Student: The target is a heavy metal-responsive transcriptional regulator from unclassified Gammaproteobacteria.

Target sequence: MTMLTRGRVAAQIGCNVETIRYYEKVGIIPSPRRTPAGYRVYDEEHVERLQFILRAKELGFSAERIRELLNLSDEATRTRADVKSLTEQHIQEVSNKIRDLKKLKKRLDEISSHCDGSGKSAKTCPILISLFRGE

Starting minibinder: HLSEEEKKRLRQLIEQLEDVVDSFADKSKDKKKFSKIEKIIDELMMKAKKGEMSDEELIKRGAALLKEAIDKGLVESPEALKQFREFEKSL

Backbone model:
Amino acid sequence: MTMLTRGRVAAQIGCNVETIRYYEKVGIIPSPRRTPAGYRVYDEEHVERLQFILRAKELGFSAERIRELLNLSDEATRTRADVKSLTEQHIQEVSNKIRDLKKLKKRLDEISSHCDGSGKSAKTCPILISLFRGE
Amino acid sequence: HLSEEEKKRLRQLIEQLEDVVDSFADKSKDKKKFSKIEKIIDELMMKAKKGEMSDEELIKRGAALLKEAIDKGLVESPEALKQFREFEKSL
């Protein structure tokens, strides 16, 4: 079928070439084969795995989790329960981040409430003083 | 019309060109600036694959672009520079 360069795959799926190079280096996608003329070629399997990786990244999976998901997909003995368990762990991690971000937002709201937003010197603004002092 | 020996030589040079590009990308001090050079080389590779440019011309222009990266100070790694020099000697 279509035999693509790394640059064409990157353009097609909307990532940069460095991302593809990284996934090759760490073994998440297979190394490309070469044509008789010596050119590296990426095939539909490479594109399909890269699209999977990018979609999983959009859901917040780390590279390590993405490797685990691909391994589950590659093994015929793995079950839907295995995938669900890994996904539920990720949901919990996301829930924890939401909680932490809510706490962060609350602190910023408090710090912001101490500044009147006037034209007075920025050096005396409680927002900047809080950041310098760590309060 | 190329001999089998000439075809084999060109194949090895294309493989070396791609390997040097990867080494330069990995070792570049400014990955964004080198990425622009890499994109040009990729466009040349596509033209050569389509028959719009010879493999010899691809190799010559690719080597010149890699030399440009060196001249701009984008790559200083001894390992990457050695790999480029080996490639250059094969030309």

All structures and binding outcomes here are computational estimates, and none has been measured.

Is swapping in E15Y and K49R on the binder beneficial, detrimental or neutral?

Tutor: Beneficial, by prediction, so this becomes the working design. In helix 1, Y15 rests against the target's R34 and G38, as E15 does. In helix 2, K49 only grazes target M3 and L4, whereas R49 hydrogen-bonds to the backbones of target M3 and R40 and lies against Y39. That may explain the gain, but neither swap is tested alone.

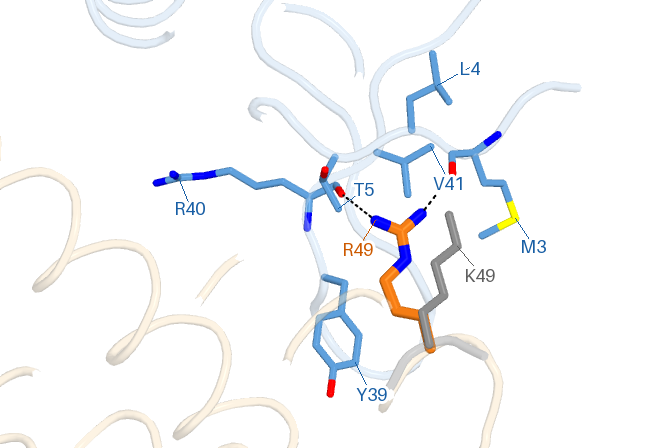
K49R near target M3, Y39 and R40, with the old side chain gray, the new one orange and target residues blue. Dashes in these pictures mark polar contacts in a single prediction; the text follows the consensus of the predictions, so the two can differ.

Student: Does adding Y15M and D26V enhance binding?

Tutor: Yes, it enhances predicted binding, and both swaps carry forward. M15 keeps the contacts with target R34 and G38. Position 26, also in helix 1, trades a marginal contact with target K25 for equally faint ones with target E18 and R21. These contacts don't explain the improvement.

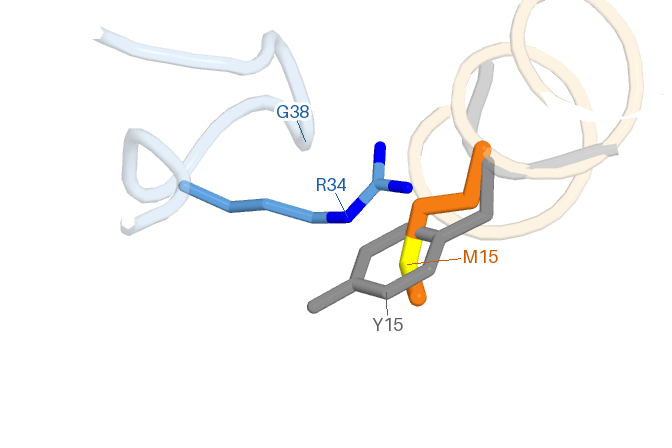
Y15M beside target R34 and G38.

Student: Does the binder bind better with A25Y and D55R?

Tutor: No, it is predicted to be far worse, with no reliable bound structure. In the working design, A25 in helix 1 brushes target E18 and R21, while D55 in helix 3 hydrogen-bonds to target Y39. Crowding by tyrosine or loss of that bond could be responsible.

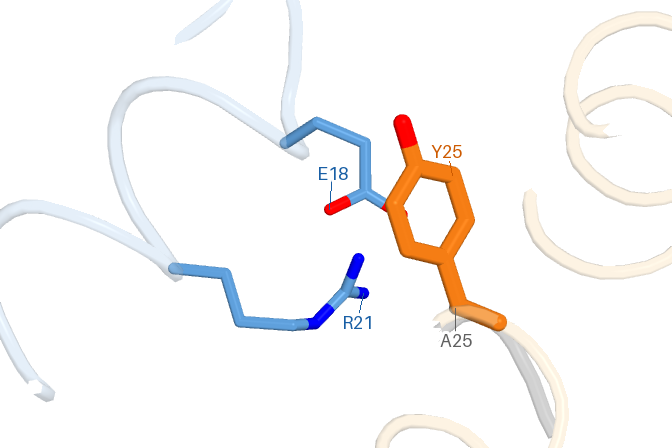
A25Y overlaid on the working design's pose, near target E18 and R21.

Student: Would R11F be a gain or a loss?

Tutor: A large predicted loss, leaving the binder's placement uncertain. R11, in helix 1, hydrogen-bonds to the backbone of target P36 and sits against A37 and G38. A rigid aromatic ring may fit poorly against that turn.

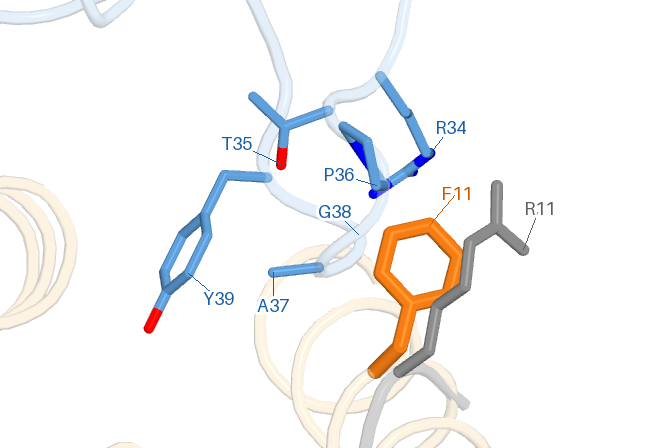
R11F overlaid on the working design's pose, near target P36, A37 and G38.

Student: How do I14Y and D22L affect the thermodynamic favourability of binding?

Tutor: It is computed to drop sharply, and no dependable pose emerges. Both sit in helix 1, where I14 nestles against target G38 and Y39, and D22 forms salt bridges with target R6, R21 and R40. Leucine cannot pair with those charges and tyrosine may be too large, but their effects can't be separated.

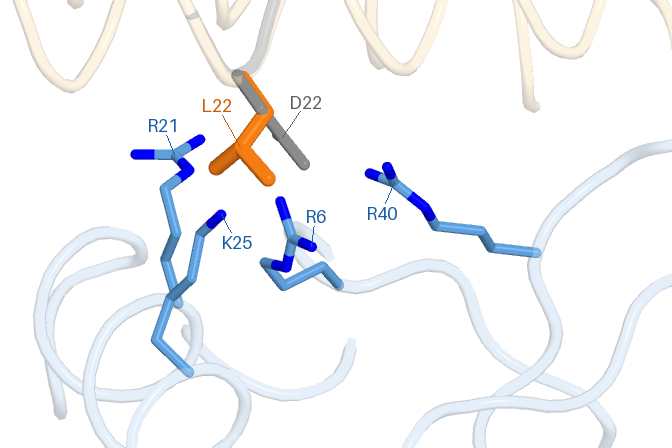
D22L overlaid on the working design's pose, among target R6, R21 and R40.

Student: How would binding shift with D22E?

Tutor: It would likely weaken, the predictions say. E22 keeps the salt bridges to target R6 and R21, but both it and binder E18 lose theirs to target R40. The charge is unchanged, so the extra length probably disturbs this network.

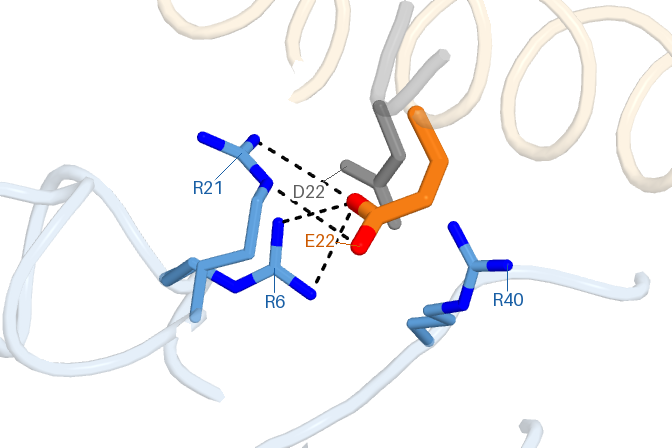
D22E among target R6, R21 and R40.

Student: Is D42T beneficial, detrimental or neutral?

Tutor: Strongly detrimental in the prediction, with no trustworthy pose. D42, in helix 2, touches and hydrogen-bonds to target T5. Threonine can hydrogen-bond too, but it is branched and uncharged, and may not reproduce the carboxylate's geometry.

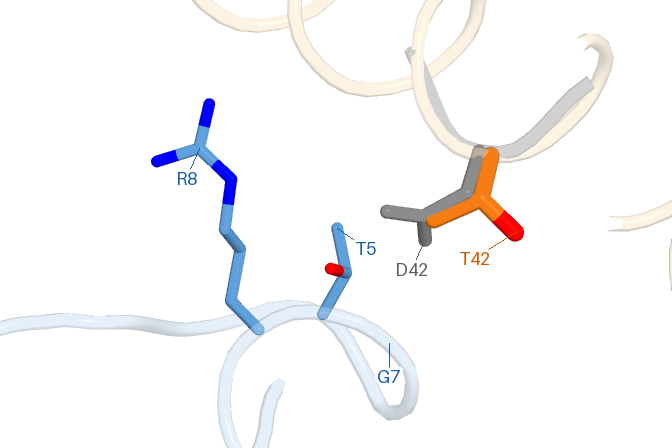
D42T overlaid on the working design's pose, near target T5, G7 and R8.

Student: Does the design with M15A and E18W enhance binding?

Tutor: No, it greatly reduces expected binding, and the pose is unresolved. Binder E18, in helix 1, forms salt bridges with target R34 and R40 and hydrogen-bonds to the latter's backbone. Tryptophan removes that charge, while alanine shortens the side chain covering target R34 and G38. Either could hurt.

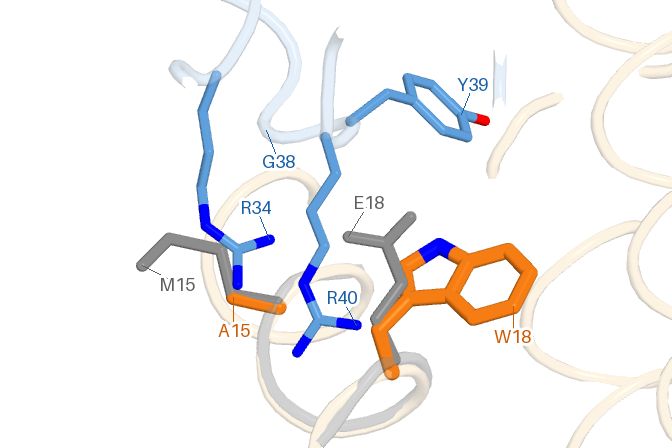
E18W and M15A overlaid on the working design's pose, near target R34, G38 and R40.

Student: Does the binder do better with E38I?

Tutor: No, far worse by prediction. E38, in helix 2, forms a salt bridge with target R21, whereas I38 finds no lasting contact. Binder D22 also loses its bridge to that arginine, and binder M45 moves from target Y39 to T5. The glutamate may help keep the binder aligned.

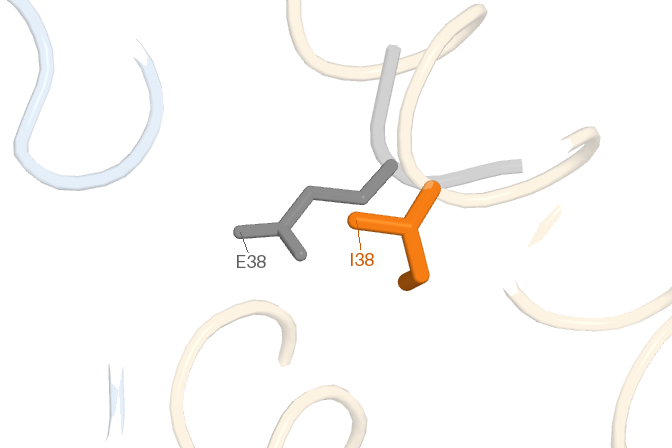
E38I with the old binder laid onto the new pose and no target residue close enough to draw.

Student: Would R11A be a gain or a loss?

Tutor: Neither, as modelled, so R11 stays. Alanine still touches target A37 but gives up G38 and the hydrogen bond to P36. That bond seems dispensable, which suggests that phenylalanine's problem here is its ring.

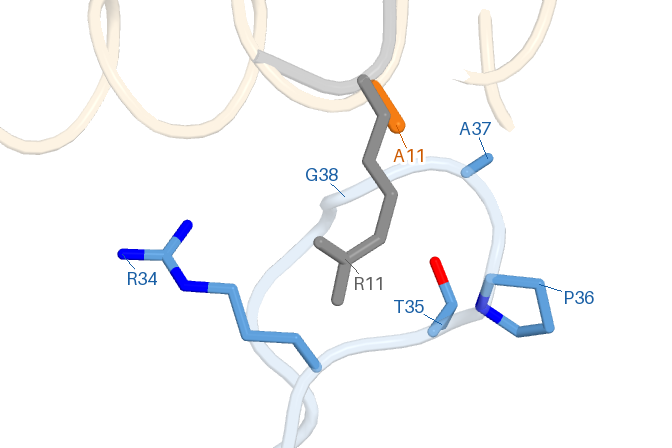
R11A beside target P36, A37 and G38.

Student: What happens to the favourability of binding with R11Y and I14G?

Tutor: It falls steeply in the prediction, with no convincing complex. Tyrosine again puts a ring by the target's P36 turn. Glycine removes the side chain lying against target G38 and Y39 and may loosen the helix. Both could contribute.

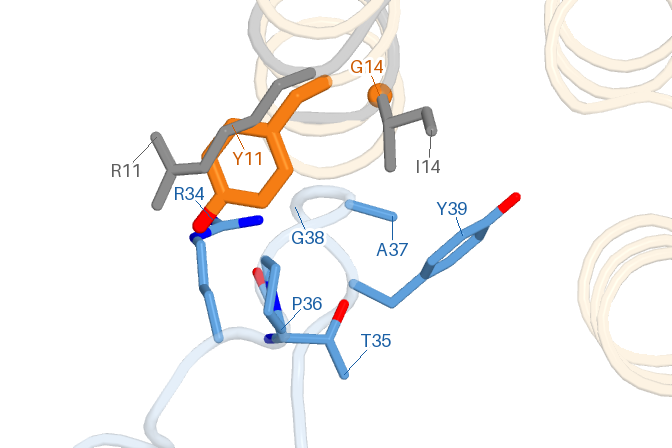
R11Y and I14G overlaid on the working design's pose, near target P36 through Y39.

Student: How would binding shift if the binder took on R49H?

Tutor: It is expected to weaken. Histidine touches target M3 but loses arginine's hydrogen bond to that backbone and its contact with target Y39, which plausibly accounts for the decline.

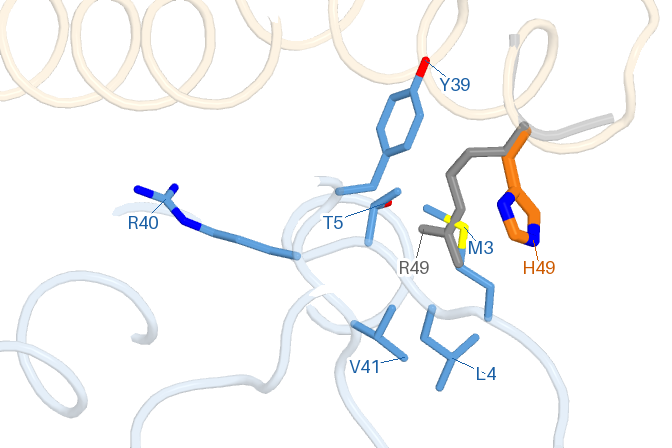
R49H near target M3 and Y39.

Student: Which label fits R49I: beneficial, detrimental or neutral?

Tutor: Beneficial, as computed, and I49 joins the working design. It also loses the bond to target M3, but unlike histidine it stays against target Y39. Binder E18 and A48 now meet that ring too, and D42 reaches target G7, though binder D19 loses its salt bridge to target R34. Enclosing the tyrosine appears to matter more than the backbone bond.

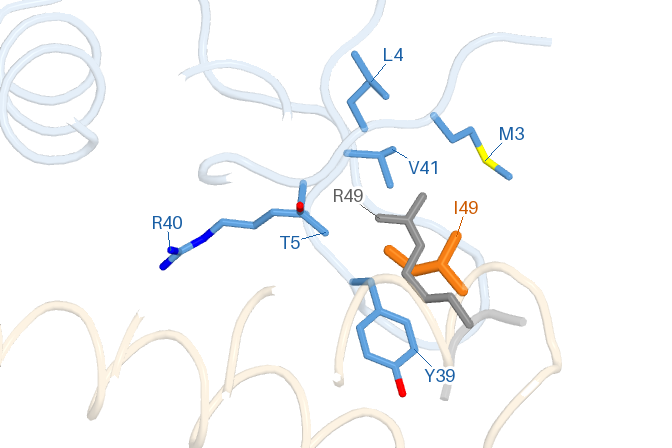
R49I near target M3 and Y39.

Student: Do E18K and V26M enhance binding?

Tutor: No, they reduce predicted binding severely. K18 still touches target R40, but loses the salt bridges to it and R34 and brings positive charge near target R6. M26, like valine, only skims target R21. The charge reversal is the likelier cause, though it isn't isolated.

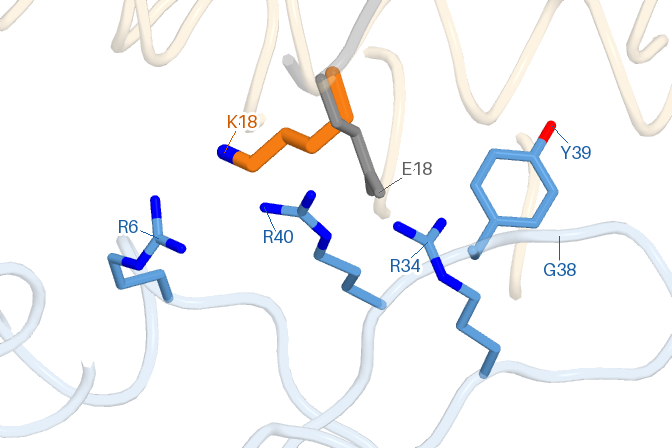
E18K among target R6, R34 and R40.

Student: Is binding better with M46E?

Tutor: No, it is predicted to be about the same, so M46 stays. This helix 2 position exchanges packing against target T5 and R8 for a salt bridge with R8, and binder K50 no longer sits near that like charge. The gains and losses may cancel.

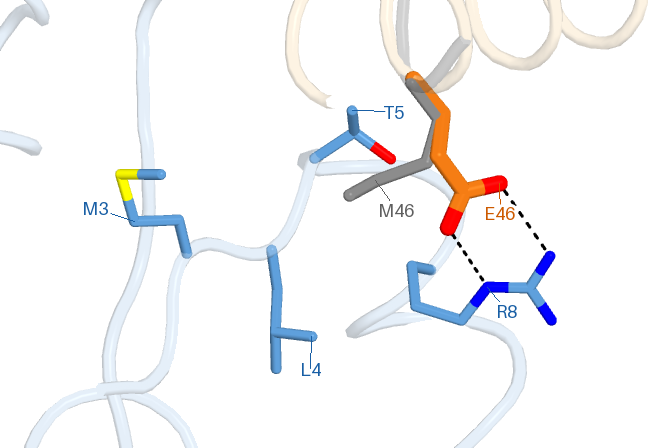
M46E beside target T5 and R8.

Student: Would M15L with D55H be a gain or a loss?

Tutor: Neither, by prediction, and the working design stands. Leucine covers target R34 and G38 as methionine does. H55 preserves the hydrogen bond and packing with target Y39 and adds contact with A37, so a negative charge seems unnecessary there.

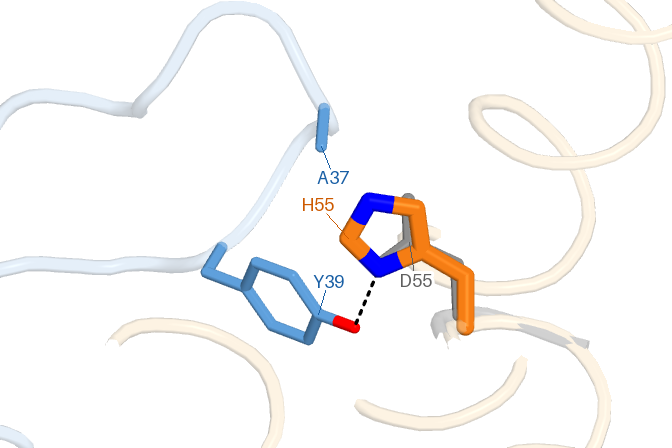
D55H beside target A37 and Y39.

Student: How does M15L alone affect the favourability of binding?

Tutor: It is essentially unaffected in the model, so M15 stays. Both side chains lie against target R34 and G38, and they appear interchangeable. This also suggests that D55H is roughly neutral.

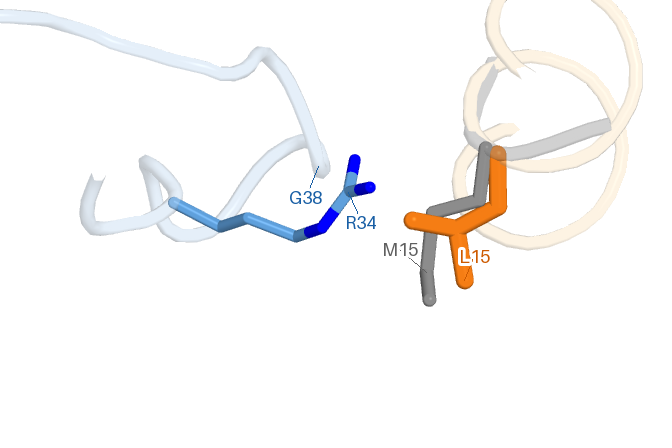
M15L beside target R34 and G38.

Student: Which design is best overall?

Tutor: The one carrying E15M, D26V and K49I relative to the start. It is predicted to bind far better than the starting design, with a confidently modelled interface.

Its sequence is: HLSEEEKKRLRQLIMQLEDVVDSFAVKSKDKKKFSKIEKIIDELMMKAIKGEMSDEELIKRGAALLKEAIDKGLVESPEALKQFREFEKSL

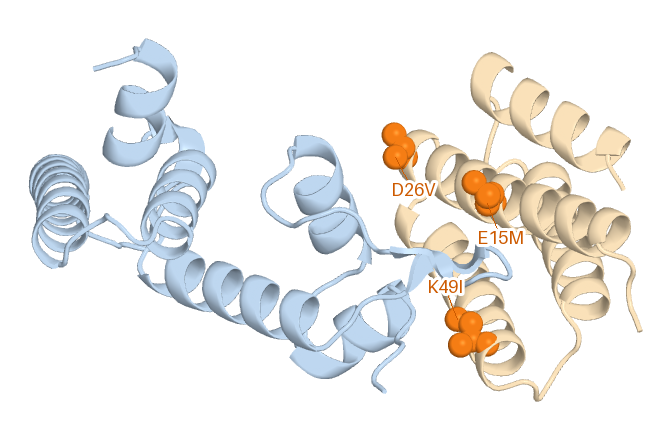
The final complex, with the target pale blue, the binder pale orange and side chains that differ from the start as orange spheres.

Student: What does this target want from a binder?

Tutor: The predictions favor acidic side chains facing its arginines: binder E18 for target R34 and R40, a short D22 for target R6, R21 and R40, and binder E38 for target R21. They also favor keeping D42 against target T5.

Around target Y39, they favor nonpolar packing from binder I14, M45, A48, I49 and L58, with a hydrogen-bonding aspartate or histidine at 55. Methionine or leucine suits binder position 15, while 11 tolerates alanine and 46 tolerates glutamate.

They argue against an aromatic ring at 11, a longer acid at 22, isoleucine at 38, threonine at 42 and histidine at 49. Removing the acid at 18 or 22, greatly resizing 14, or introducing Y25 or R55 also looks risky, though that evidence comes only from paired swaps.